# Fitting a nanobody to the helices of a DUF3144 protein

A helical surface that mixes charged, amide and hydrophobic side chains poses an awkward problem: a binder must cover the nonpolar parts without leaving polar groups short of both water and partners. Here that surface belonged to a DUF3144 domain-containing protein from Pseudomonadota, and the binder was a nanobody. All structures, and all judgments of whether binding rose, fell or held, were computed rather than measured.

Target sequence: MSENAPAKKTFQERCDEFINVANQQHAETEVENVNTALLFSAARFNVFSTVRQFDDVEKLKEEKQKIIEYFAQRYAEMMNQNFEEYIERFDDYNPN

Starting nanobody: EVQLVESGGGLVQPGGSLRLSCAASGFTFSPQLMSWVRQAPGKGLEWVATILSVLDYTDYVDSVKGRFTISRDNAKKSLYLQMNSLRAEDTAVYYCAAHGLKGGPGGKPLDYRGQGTLVTVSS

Modelled complex:
Amino acid sequence: MSENAPAKKTFQERCDEFINVANQQHAETEVENVNTALLFSAARFNVFSTVRQFDDVEKLKEEKQKIIEYFAQRYAEMMNQNFEEYIERFDDYNPN
Amino acid sequence: EVQLVESGGGLVQPGGSLRLSCAASGFTFSPQLMSWVRQAPGKGLEWVATILSVLDYTDYVDSVKGRFTISRDNAKKSLYLQMNSLRAEDTAVYYCAAHGLKGGPGGKPLDYRGQGTLVTVSS
Repeated sequence: MSENAPAKKTFQERCDEFINVANQQHAETEVENVNTALLFSAARFNVFSTVRQFDDVEKLKEEKQKIIEYFAQRYAEMMNQNFEEYIERFDDYNPN
Repeated sequence: EVQLVESGGGLVQPGGSLRLSCAASGFTFSPQLMSWVRQAPGKGLEWVATILSVLDYTDYVDSVKGRFTISRDNAKKSLYLQMNSLRAEDTAVYYCAAHGLKGGPGGKPLDYRGQGTLVTVSS
């Protein structure tokens, strides 16, 4: 009997897949274009997934600003954690 | 020098509990994505659980959901795995792992794994 289900991706693997796509695009265009597209796409998907939790547009309108603030705060936390790693390992990530 | 030192393994009967610990040194612990992986006798490595430092994110392989709990204490630079309702198939060497993510082109992520601690579940 064989396992037909795909192996479950770890969080690291999922993140690396997105980063690989960004790196591939950076080979074809300026990094700012890649950064902008990546950030816009994350916001697009976050809104898509959020909206599907609502069946009443008036309720969604009421919650919109709170949801925006929620994602902004979480993004700031993620930025801080990544800065801490890059600062600690500056020479590893920035070799001469 | 980066070190990850696991402890808390041992022999336990089915239905029993163990708590594994991992002491980390040689790197900034708080921003690191941390995992437990295990290797059963004669098998390859299997991912067990992952914990992020932010977002209250944890995830588990399906076979241990509801029985195992991953946690961390950033002040003590320690990672934990509480294992309840242990089964014979949980028998394995359990490893603590620290993971980096890829950066831009040419980046080399940090990946470390400890020496492991043996858990034997046998009646």

Numbering is sequential along each chain, without an antibody scheme. Each variant was made from, and compared with, the parent sequence, meaning the best design at that point.

## CDR2 and the target's R74 and M78

L55N changed a CDR2 leucine that lay against the target's R74 and M78. Of the two, the parent sequence was the better predicted binder, and it stayed. The variant could not be placed reliably, but a short amide probably made a poor partner for methionine and the aliphatic stem of arginine.

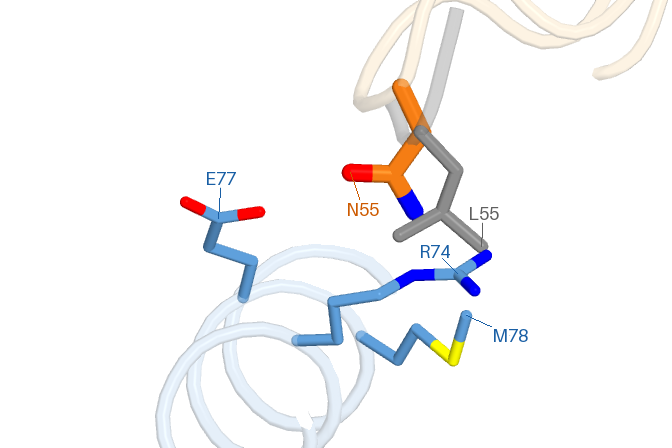
L55N beside target R74, E77 and M78, with the old side chain gray, the new one orange and target residues blue. In every panel, a dashed line is a polar contact in that particular model; the text follows the consensus of the predictions, so the two can differ.

L55F+D111Y changed the same leucine and a CDR3 aspartate with no consistent target contact. The prediction was no gain, no loss, and the pair was not kept. F55 retained the target's R74 and M78 and also reached Y70, suggesting that a larger hydrophobe fitted without obvious benefit.

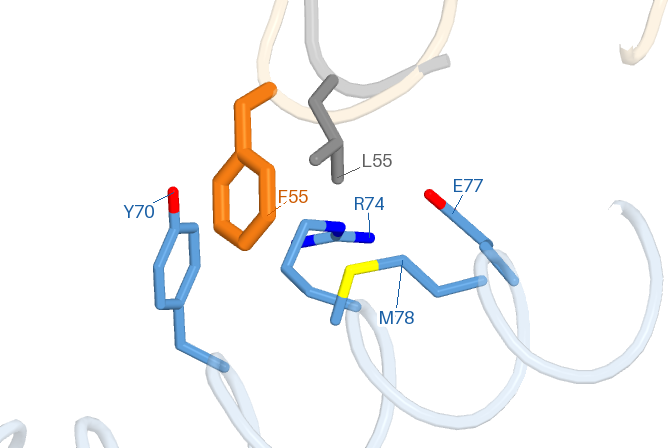
L55F beside target Y70, R74, E77 and M78.

## Around the target's F11

L33K put a charge in CDR1 where leucine had rested on the target's F11 and Q12. Relative to the parent sequence, it made the nanobody a far poorer predicted binder and was dropped. No trustworthy bound arrangement emerged; burying a lysine without a countercharge was a plausible cost.

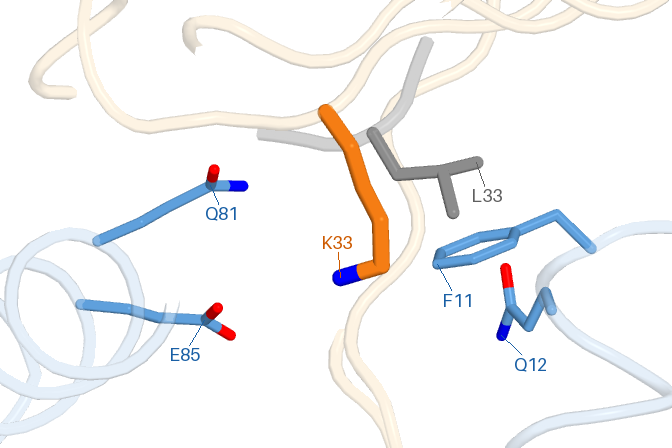
L33K beside target F11, Q12, Q81 and E85.

L52F enlarged a CDR2 leucine that also met the target's F11. Set against the parent sequence, this variant was a much weaker modelled binder and was discarded. Its contacts could not be assigned, though the ring may have been too bulky for a space that suited leucine.

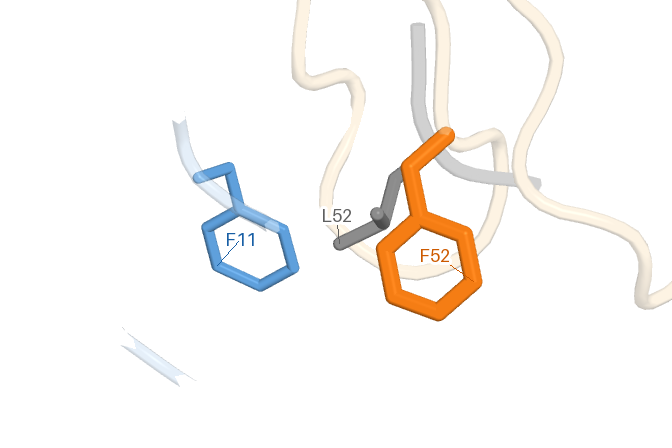
L52F beside target F11.

## CDR1, CDR2 and the helix bearing Q81

Q32G removed a CDR1 side chain that only grazed the target's E85. Between parent sequence and variant, the better predicted binder was the variant, which became the new parent. G32 merely brushed the target's Q81, but the nanobody's F29 now lay against target Q81 and E84 and made a backbone hydrogen bond to E88. The nanobody's P31 and V54 lost their contacts with E84 and Q81, respectively. Glycine probably let the loop settle differently.

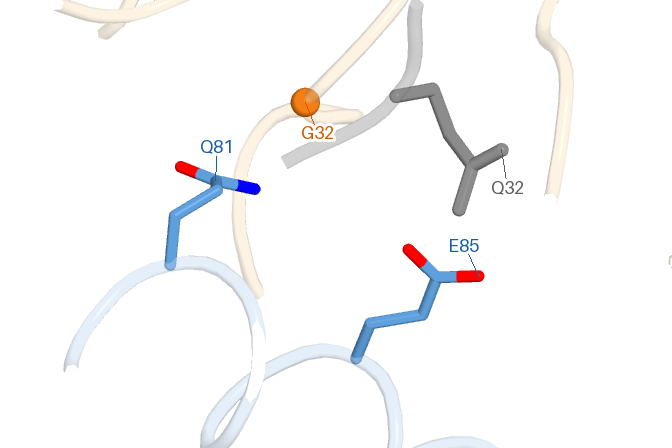
Q32G beside target Q81 and E85.

T28K+L55Q replaced a threonine hydrogen-bonded to the target's E88 and the leucine on its R74 and M78. This was one to drop, with worse predicted binding. K28 kept only the backbone bond to E88, and neighboring F29 lost its own. Q55 still touched R74 and M78 but lost a backbone bond to R74. Either mutation could have been responsible, though the result echoed the earlier amide at 55.

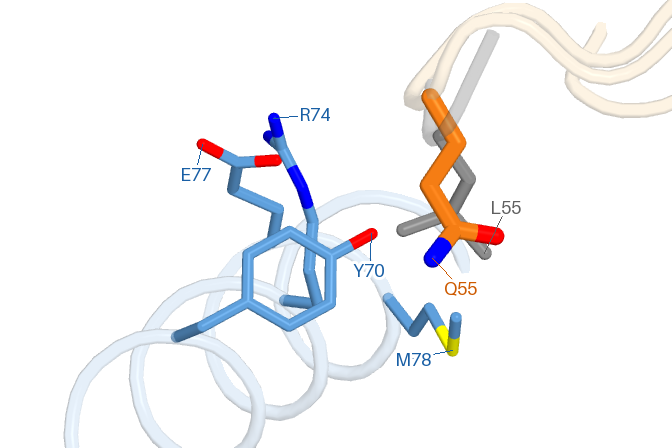
L55Q beside target Y70, R74, E77 and M78.

S30K+L52V changed a serine whose backbone bonded to the target's Q81 and shortened the leucine on its F11. Together they made a poorer predicted binder than the parent sequence and were set aside. Both contacts survived, but the nanobody's F29 left target Q81 and E84, and its T28 lost a hydrogen bond to E88. A disturbed CDR1 or a looser fit at F11 could have outweighed the contacts gained elsewhere.

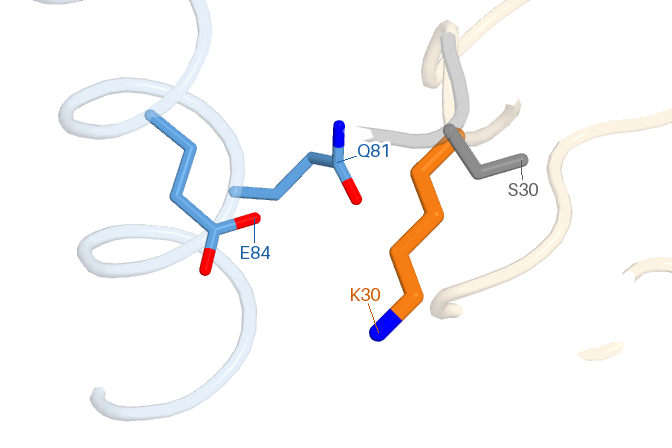
S30K beside target Q81 and E84.

G32P put a constrained ring in place of the glycine that skimmed the target's Q81. Set against the parent sequence, it was a weaker computed binder, so glycine stayed. Proline pressed on Q81, but the nanobody's F29 and S30 lost their contacts there, and F29 shifted toward target E85 and E88. Backbone freedom seemed more useful at 32 than direct contact.

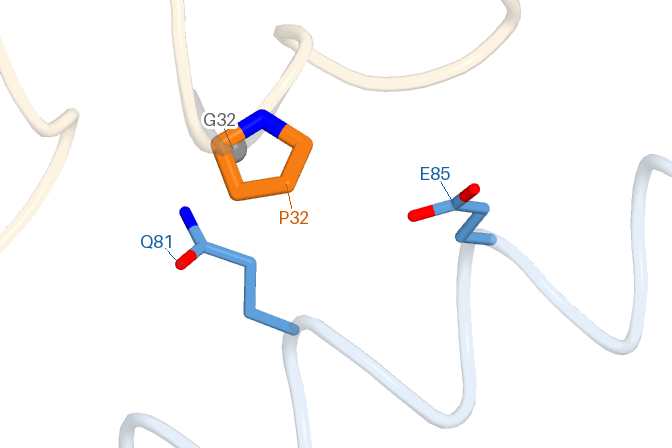
G32P beside target Q81 and E85.

## CDR2 and CDR3 across the helices

Y57F removed the hydroxyl from a CDR2 tyrosine lying on the target's F11. Neither sequence was the clearly better predicted binder, and the parent was retained. The ring still met F11, suggesting that the hydroxyl mattered little, although the nanobody's F29 lost its backbone bond to target E88.

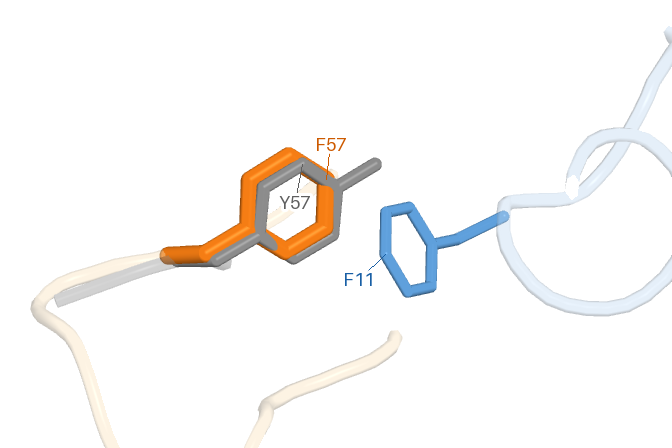
Y57F beside target F11.

H99Q+G103S changed two CDR3 residues, a histidine against the target's Q12 and a glycine whose backbone bonded to its N23. This variant was a keeper, predicted to bind better, and became the parent sequence. Q99 added a hydrogen bond to Q12, while S103 bonded to the target's Y86 instead of N23. Better polar pairing was a likely reason, but neither mutation was tested alone.

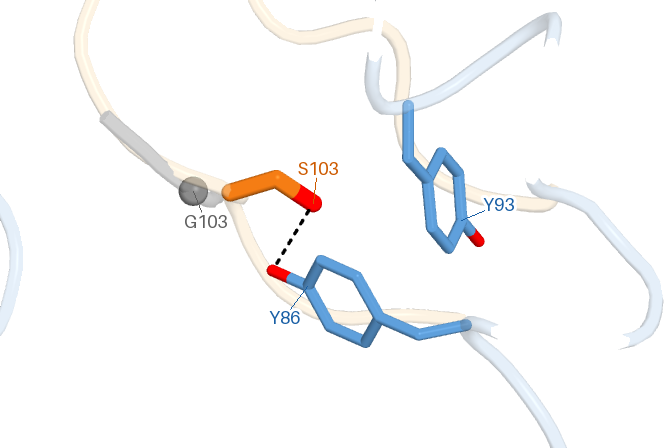
G103S beside target Y86 and Y93.

S53T added a methyl group to a CDR2 serine hydrogen-bonded to the target's Q81. Relative to the parent sequence, it made a poorer modelled binder and was rejected. Threonine scarcely reached Q81 and the bond disappeared, perhaps because branching turned the hydroxyl away.

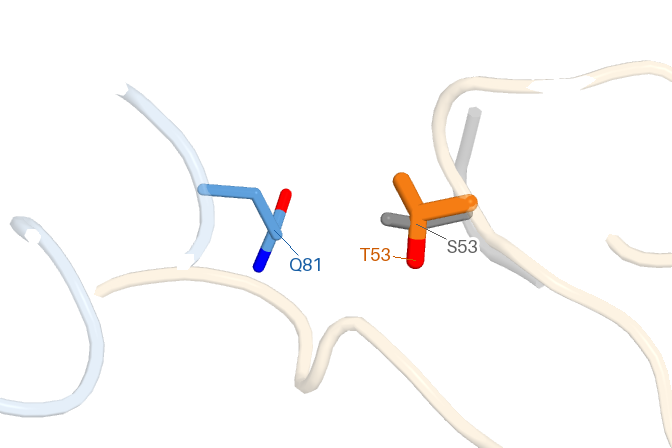
S53T beside target Q81.

## CDR3 beside the target's E85 and R89

G100N added a side chain to a glycine that held the target's Q12 through its backbone. Against the parent sequence, the variant was a weaker predicted binder and was not kept. N100 preserved that bond and added one to target E85, while the nanobody's Y112 lost its bond to target R89. The exchange may not have repaid the cost of stripping water from the amide.

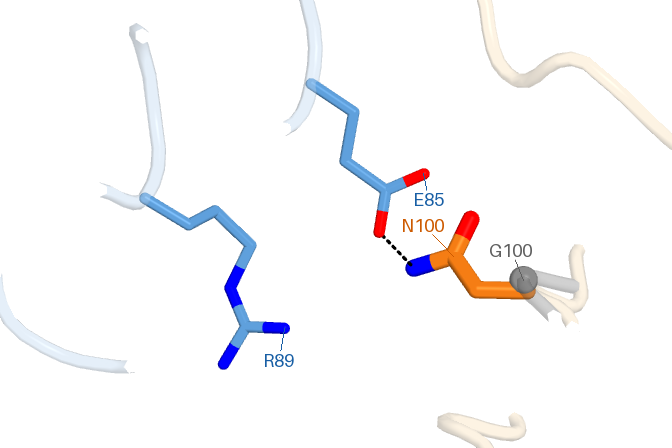
G100N beside target E85 and R89.

G100F placed an aromatic ring on the same glycine, again beside its backbone bond to target Q12. Of the two, the variant was the better predicted binder, and it became the parent sequence. F100 kept the bond and lay against the target's E85 and R89, probably covering their aliphatic stems. Further along CDR3, K102 gained contact with target I19, S103 met target Y93, and K108 formed a salt bridge with target D16.

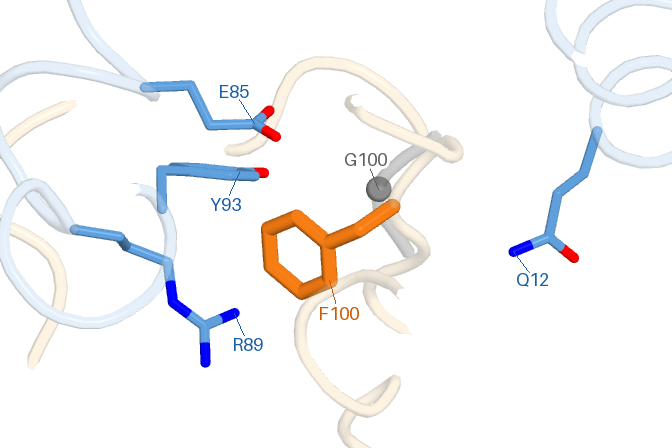
G100F beside target Q12, E85, R89 and Y93.

L52M+F100V replaced the leucine on the target's F11 and the new ring on its E85 and R89. It was dropped, with far worse computed binding. M52 still touched F11, but V100 retained only the backbone bond to target Q12. Valine was apparently too short to replace the ring, although methionine's different shape may also have contributed.

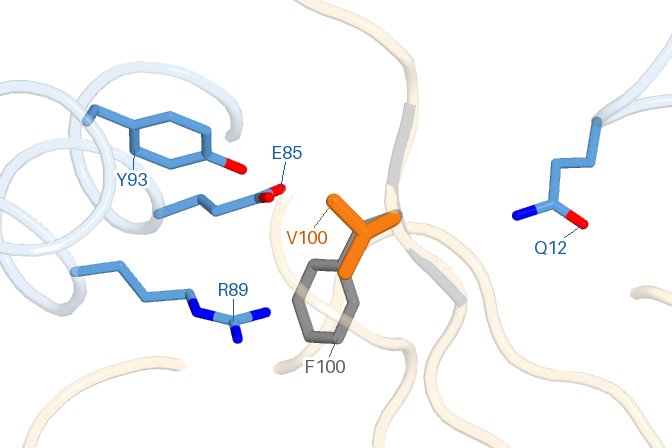
F100V beside target Q12, E85, R89 and Y93.

## Loops near the target's E88 and N23

F27Y added a hydroxyl to a CDR1 ring in glancing contact with the target's E88. It left the nanobody about equivalent to the parent sequence in predicted binding and was not adopted. The contact stayed marginal, so the hydroxyl presumably had little to do.

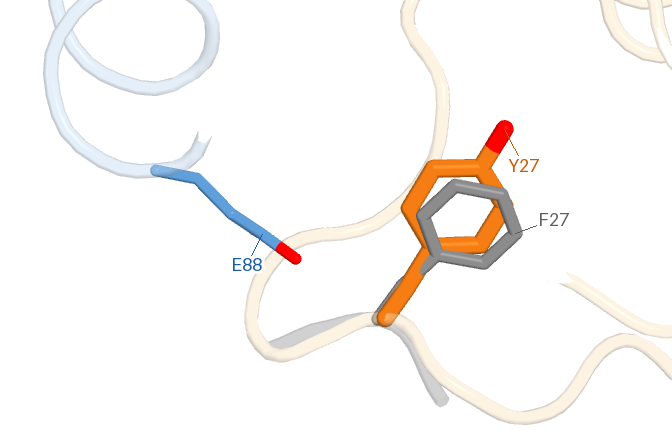
F27Y beside target E88.

P105S replaced a CDR3 proline resting on the target's N23. Set against the parent sequence, the variant was a roughly equal modelled binder, and proline stayed. Serine left N23 and only brushed target Y93, suggesting that the proline contact contributed little.

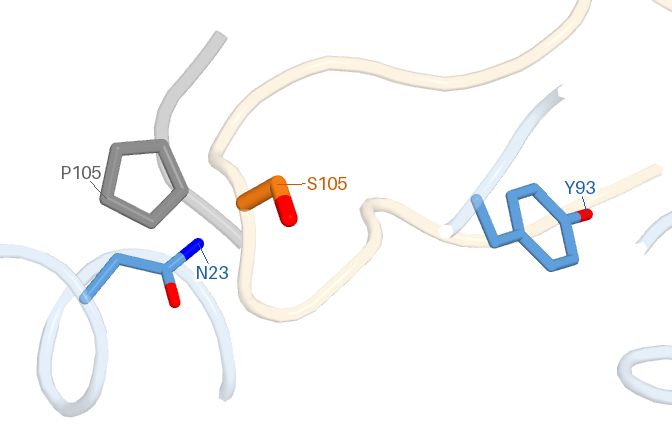
P105S beside target N23 and Y93.

## Along the target helix from F11 to I19

L101Y+Y112G changed a CDR3 leucine seated against the target's Q12, C15 and I19, and a tyrosine that lay against and hydrogen-bonded to its R89. Of the two sequences, the parent was by far the better predicted binder and was retained. The variant had no dependable placement. Crowding at 101, loss of the ring at 112, or both could have explained it.

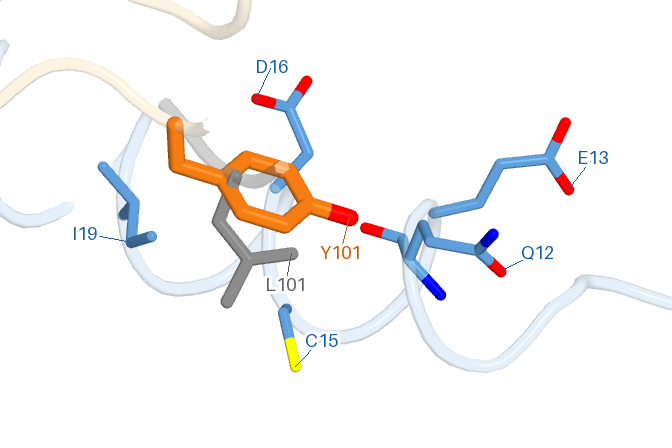
L101Y beside target Q12, E13, C15, D16 and I19.

Y57L exchanged the CDR2 ring on the target's F11 for a branched aliphatic side chain. This variant was dropped, as it was expected to bind worse. Leucine still touched F11, so the contacts alone did not explain the loss. Since phenylalanine had been tolerated, a flat aromatic face probably mattered.

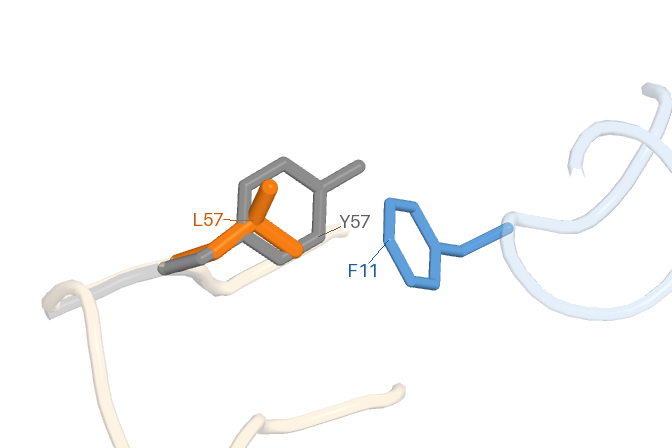
Y57L beside target F11.

## The interface as a whole

The best design carried Q32G+H99Q+G100F+G103S. It was predicted to bind far better than the starting nanobody, with moderate confidence in the modelled interface.

Final nanobody: EVQLVESGGGLVQPGGSLRLSCAASGFTFSPGLMSWVRQAPGKGLEWVATILSVLDYTDYVDSVKGRFTISRDNAKKSLYLQMNSLRAEDTAVYYCAAQFLKSGPGGKPLDYRGQGTLVTVSS

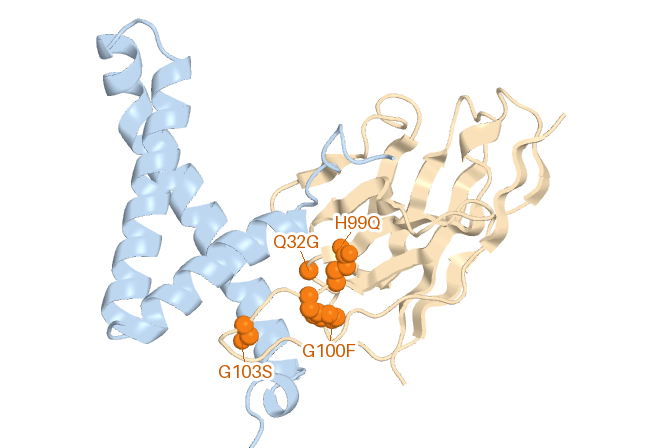
The final complex, with the target pale blue, the nanobody pale orange and side chains that differ from the start as orange spheres.

The predictions favored a close hydrophobic fit around the target's F11, with leucines at nanobody positions 33 and 52 and an aromatic ring at 57. They also favored leucine or phenylalanine at 55, over target R74 and M78. Near target Q81, small residues did best: glycine at 32 and a hydrogen-bonding serine at 53.

In CDR3, they favored phenylalanine at 100 against target E85 and R89, and the pair Q99 and S103 bonding to target Q12 and Y86. They supported keeping the nanobody's L101 and Y112, although these were only changed together. The substitutions at 27 and 105 made little difference.

The predictions argued against lysine at 33, reshaping the leucine at 52, amides at 55 or 100, proline at 32, branching at 53 and losing the ring at 57.